Mutations in a minibinder against an AraC effector-binding domain

The target was an AraC effector-binding domain-containing protein from Bacillaceae.

Target sequence: MQSQCQSCGMPLVDEKLLGTEKEGQVSQEYCTYCYGEGEFKQPNLTIKEMIEICVLHLKEDGMGEDEARQMLASFLPSLKRWRKSESIKPVVIEKDAFNVVGVAARTSNANEITAQAKISHLWSAFYEQNVAQQISNQVNRAVTYGLYSDYESDVNGHYTLTLGMEVSAIDEIPEGMEAKSIPAAKYLVFTSEKGPITEVVIKAWQDIWAWFGNSQEERTYTGDFEKYDERCANPNEAQVDIYIAIK

Starting binder: QFRLKFDPGDPTANFAQIADYMGPDATPDEHMKAWHLFLRYDHRMRRAGGNPDDPEVAEAMRAIRRFLAAR

Predicted structure:
Amino acid sequence: MQSQCQSCGMPLVDEKLLGTEKEGQVSQEYCTYCYGEGEFKQPNLTIKEMIEICVLHLKEDGMGEDEARQMLASFLPSLKRWRKSESIKPVVIEKDAFNVVGVAARTSNANEITAQAKISHLWSAFYEQNVAQQISNQVNRAVTYGLYSDYESDVNGHYTLTLGMEVSAIDEIPEGMEAKSIPAAKYLVFTSEKGPITEVVIKAWQDIWAWFGNSQEERTYTGDFEKYDERCANPNEAQVDIYIAIK
Amino acid sequence: QFRLKFDPGDPTANFAQIADYMGPDATPDEHMKAWHLFLRYDHRMRRAGGNPDDPEVAEAMRAIRRFLAAR
């Protein structure tokens, strides 16, 4: 049994504080406030959203907002729910220039936390329109790319997400699709944890942002991508590589 | 009034002292409130280099004591 809730950090000093697993057993890792019946009560929270929830409560108790954010940002990432996976250890590779054809949307991280979010709709369009089946000259039919390109500035600006397939040549581009050409680059490759695909991809991006916050490596923003291969065949036990272009 | 002798190296034992004063009838919401008050204290204590006489640390301790007294 953990001495602290691995979601909020509260010490598990009394059995009534423990959450429950699906079969009713007491949780050994999480408190009842965060976890019950084998699930987080707010399973889709990001660490940033958890910080803001906790800031509201700490503010009620007289802590300044900036003070609360600083404390939580230094503390929460060490907990199991929020910490980096051992499987996320970047490897350096060099990759030649390549092309992707697919459906694209222009957005930003600020937009994606609003009602105007586009990424989930783009994934829906990708599957509903059978995008992968329409693309000629695919390099590997088993691999889908989530390509981030055309950065306005850095991680905080606008970018284009293209969901599609790597192609050996650009011939005819199907209606409603775009082609993207990515230059040769050096990449840090981050491998996600294994688990439900949306959760592990979100967690991997959070780990990547934290990793660069503590690294001397510099991103080039020349094209970054999620590589979805056979490890994603079962979406409940998926693993994804994320390639981040660096100098 | 409340004998809280916190060891900087053992936040779980420190919080357990607060929980003991709250008693067996304390609700999960009350435990969460107490946890947030303790987090404020612990953060300020680290920022103060472990000095319990720092004014902001002393304020955070008073908030914990007021919470316990109001029960």

All structures and binding effects described here were computed, and none was measured.

The verdict on the first candidate, Leu39→Phe, was essentially unchanged predicted binding. Leu39, in the binder's second helix, rested against target Met71, and the larger ring also reached target Leu58, Leu72 and Phe75. Covering more of this hydrophobic patch brought no evident benefit, so the starting binder remained the parent sequence, the one on which the next candidate was built.

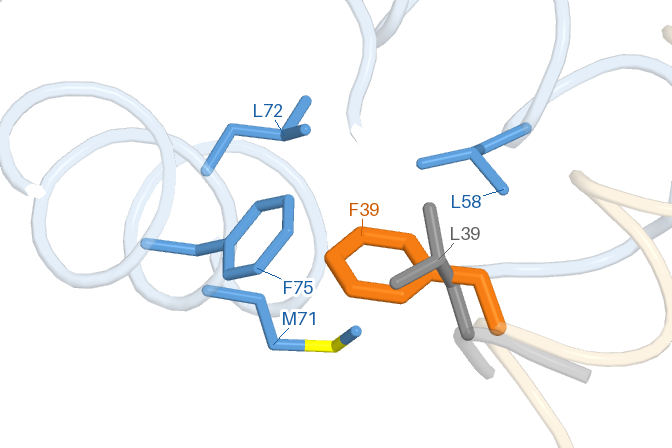
Leu39→Phe is shown with the old side chain in gray, the new one in orange, and target Leu58, Met71, Leu72 and Phe75 in blue. Each close-up shows one of several predicted models, with close polar atoms joined by dashes; the text follows the consensus of the predictions, so the two can differ.

With Leu39→Gln in place, the binder was predicted to outperform the parent sequence by a wide margin. Gln39 kept target Met71 and added Leu58, while binder Ala19, Pro28 and His36 gained contacts with target Val13, Leu17 and Asp61, respectively. Glutamine can pack through its methylenes while presenting a polar tip, which may suit a partly exposed position better than leucine or phenylalanine. The mutation was carried forward.

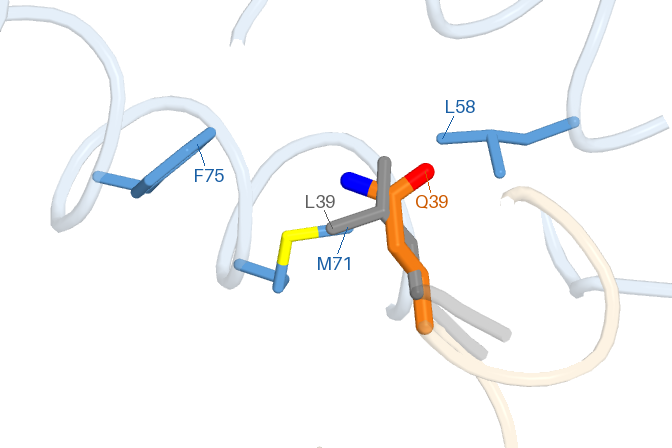
Leu39→Gln is shown beside target Leu58, Met71 and Phe75.

Predicted affinity for Thr12→Tyr declined from that of the parent sequence. In the binder's first helix, Thr12 touched target Ser3, and tyrosine extended this to Pro11 and Val13. Binder Gln39 meanwhile lost target Leu58. The bulky ring may have shifted how the binder sat, and Thr12 was retained.

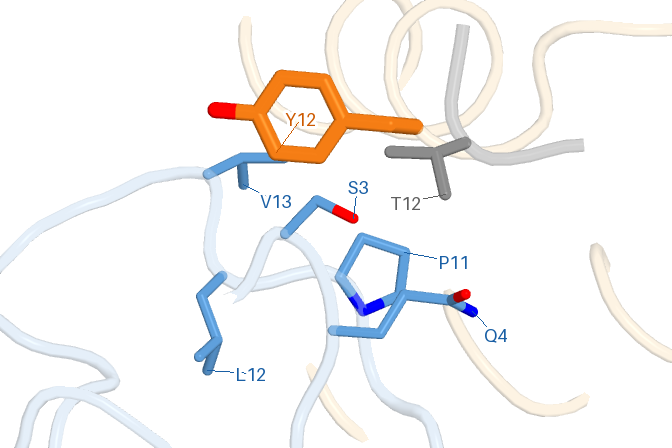
Thr12→Tyr is shown with target Ser3, Gln4, Pro11, Leu12 and Val13.

The computed verdict on Thr12→Tyr/Lys33→His was reduced binding. Tyr12 made the same contacts as before. In the second helix, Lys33 had formed a salt bridge with target Asp61, which the shorter, mostly neutral histidine hardly reached. Binder Pro28 also lost its packing against target Leu17 and its backbone hydrogen bond to Tyr33. Since Tyr12 was unfavorable alone, the histidine's share was unclear. Neither mutation was kept.

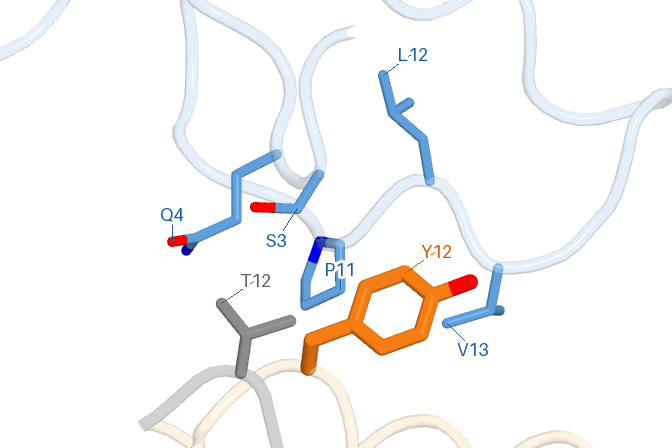
The Thr12→Tyr mutation of this pair is shown near target Ser3, Pro11 and Val13.

With Asp29→Phe, the binder fell far below the parent sequence in the predictions. Asp29, early in the second helix, had hydrogen bonded to target Tyr33 through both backbone and side chain. Phenylalanine cannot supply that side-chain bond, a plausible cause, although the mutant could not be placed reliably enough to read its contacts.

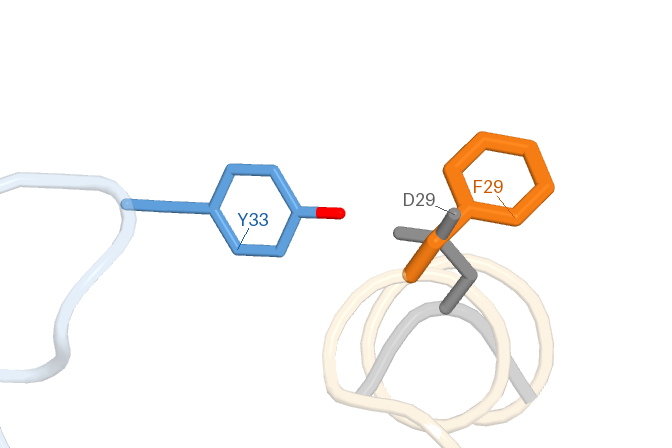
Asp29→Phe is shown next to target Tyr33.

Expected affinity for Thr12→Ile improved over the parent sequence. Isoleucine kept the contact with target Ser3 and added Gln4 and Pro11. Branched like threonine but nonpolar, it probably fitted against the proline ring without tyrosine's bulk. Binder Ala19 lost target Val13, and Gln39 lost target Leu58, so that same Leu58 loss was unlikely to explain the tyrosine result by itself. Ile12 joined Gln39 in the parent sequence.

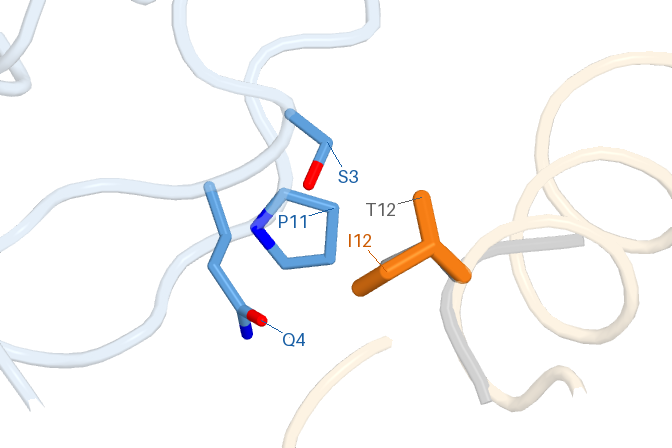
Thr12→Ile is shown with target Ser3, Gln4 and Pro11.

The verdict on His36→Phe/His43→Leu was sharply reduced predicted binding. Both histidines lay in the second helix. His36 had contacted target His57 and Leu58 and hydrogen bonded to Asp61, while His43 lay against target Met63, Glu67, Gln70 and Met71. Purely hydrophobic replacements may be a poor match for these partly polar surfaces. The modelled arrangement was too uncertain to check this, and the pair was dropped without either mutation being singled out.

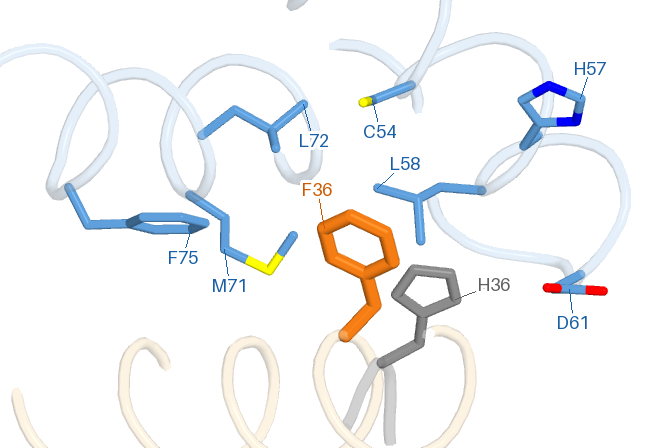
His36→Phe is shown among target residues including His57, Leu58, Asp61 and Phe75.

Carrying Lys33→Gly, the binder was predicted to underperform the parent sequence badly. Lys33 had leaned on target Asp61, and glycine left almost nothing of that contact. Packing between binder His36 and Asp61 also disappeared, and binder Glu56 came near the like-charged target Glu67. Glycine tends to destabilize helices, so the cost may have extended beyond the missing side chain. Lys33 stayed.

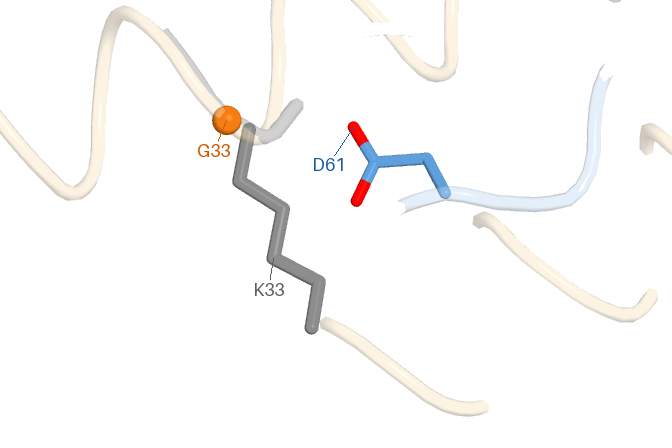
Lys33→Gly is shown opposite target Asp61.

Computed affinity for Ala26→Leu dropped steeply from the parent sequence. This residue, in the loop before the second helix, made a backbone hydrogen bond to target Lys16 with either side chain. However, binder Pro24 lost its own backbone bond to Lys16, and binder Pro28 came away from target Leu17. Leucine seemingly disturbed the loop's fit while adding no contact, and it was discarded.

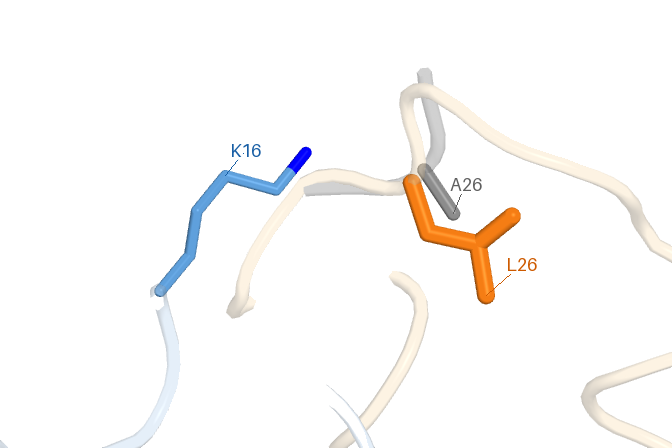
Ala26→Leu is shown beside target Lys16.

For His36→Arg/Gln39→Leu, the modelled verdict was weaker binding. Arg36 still lay against target His57 and Leu58 and replaced the hydrogen bond to Asp61 with a salt bridge. Leu39 touched target Met71 as glutamine had, while binder Ile12 lost target Ser3 and Pro11. Undoing the earlier gain at position 39 could have contributed, but the arginine's effect was not isolated. The parent sequence stood.

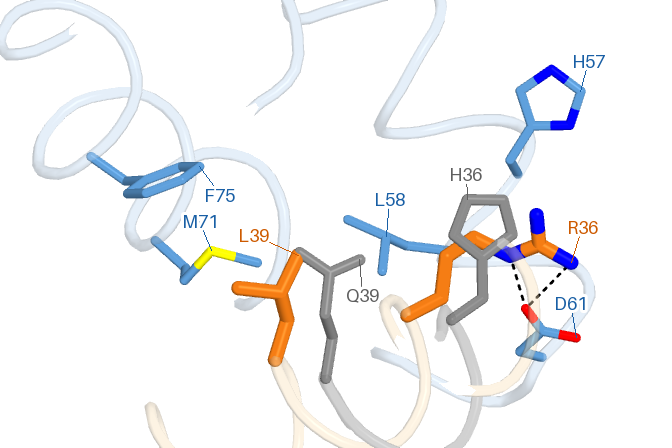
His36→Arg/Gln39→Leu is shown with target His57, Leu58, Asp61, Met71 and Phe75.

With His43→Arg in place, predicted binding trailed the parent sequence by a long way. Arginine might seem a natural partner for target Glu67, but the histidine also contacted target Met63, Gln70 and Met71. No dependable binding geometry emerged for this candidate, so a preference for a compact ring beside those methionines was only an inference. His43 was kept.

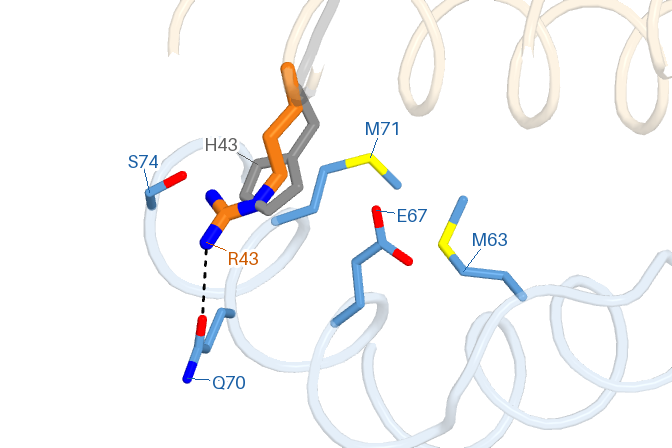
His43→Arg is shown amid target Met63, Glu67, Gln70, Met71 and Ser74.

Predicted affinity for Arg44→Tyr/Ala69→Glu was lower than for the parent sequence. In the second helix, Tyr44 exchanged arginine's salt bridge with target Glu67 for a hydrogen bond and added packing against Met63. Position 69, in the third helix, had no lasting target contact before or after. Losing the charge pair was a reasonable explanation, though an indirect effect of Glu69 could not be excluded. Both mutations were set aside.

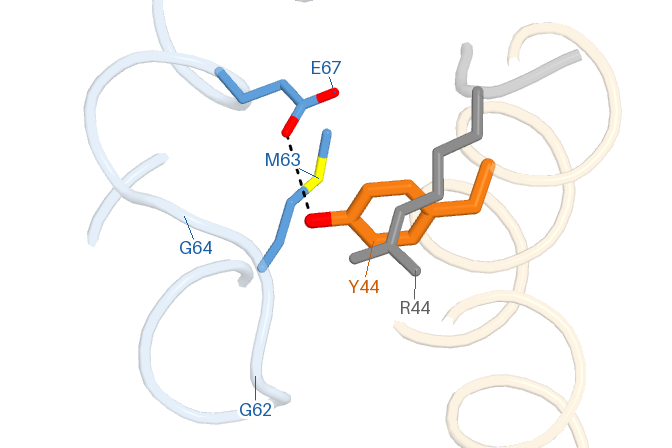
Arg44→Tyr is shown with target Gly62, Met63, Gly64 and Glu67.

The verdict on Ala16→Arg/Trp35→Phe was improved predicted binding. In the first helix, Arg16 reached target Val13, whereas alanine had made no consistent contact. In the second, Phe35 covered target Gly9, Met10 and Pro11 just as tryptophan had, suggesting that a smaller aromatic ring was enough for this loop. Either mutation could have supplied the gain, and both entered the parent sequence.

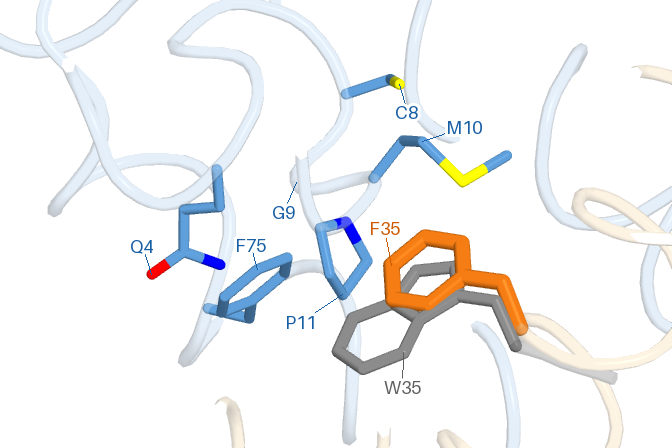
Trp35→Phe is shown against target residues including Gly9, Met10 and Pro11.

With Arg40→Tyr, the binder was expected to bind far less well than the parent sequence. From the second helix, Arg40 had packed against target Gly62 and Met63 and hydrogen bonded to the Gly62 backbone. Tyrosine preserved the packing but not the bond, and the hydrogen bonds from binder His36 to target Asp61 and from binder Pro28 to target Tyr33 vanished too. Arginine's flexible reach to the backbone probably helped seat the helix, and it was retained.

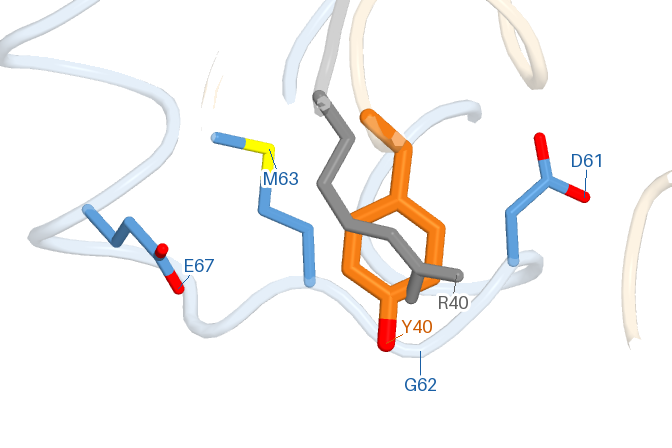
Arg40→Tyr is shown near target Asp61, Gly62, Met63 and Glu67.

Computed affinity for Arg16→Glu showed no real departure from the parent sequence. Glutamate only grazed target Val13, where arginine had packed, yet neither this nor the charge reversal mattered much. That hinted that Phe35 contributed more to the earlier paired gain, although it was never tried alone. Arg16 remained.

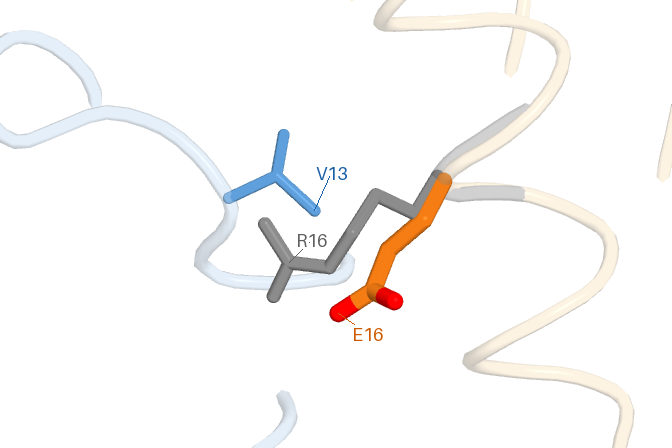
Arg16→Glu is shown beside target Val13.

The best design overall carried Thr12→Ile/Ala16→Arg/Trp35→Phe/Leu39→Gln. It was predicted to bind far better than the starting binder, and its interface was modelled with confidence.

Final sequence: QFRLKFDPGDPIANFRQIADYMGPDATPDEHMKAFHLFQRYDHRMRRAGGNPDDPEVAEAMRAIRRFLAAR

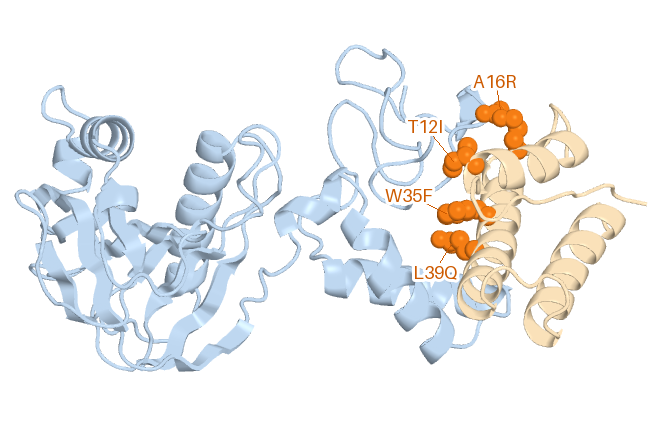
The final complex is shown with the target in pale blue, the binder in pale orange, and the side chains that differ from the start as orange spheres.

For this target, the predictions favored an interface carried by the binder's second helix, with polar groups among the packing contacts. That meant glutamine at 39 against target Met71, histidine at 36 by target Leu58 and Asp61, and histidine at 43 by target Met63 and Met71. They also favored keeping binder Asp29 for target Tyr33, Lys33 for target Asp61, Arg40 for the target backbone at Gly62 and, less certainly, Arg44 for target Glu67. Nonpolar side chains suited the region around target Pro11, which was met by binder Ile12, Phe15 and Phe35, while binder position 16 tolerated either charge.

The predictions argued against tyrosine at binder position 12, a bulky residue at 26 in the loop that bonded to target Lys16, glycine at 33, arginine at 43, and exchanging the second helix's hydrogen-bonding side chains for phenylalanine or tyrosine. A side chain that simply touched more of the target was no guarantee of better predicted binding.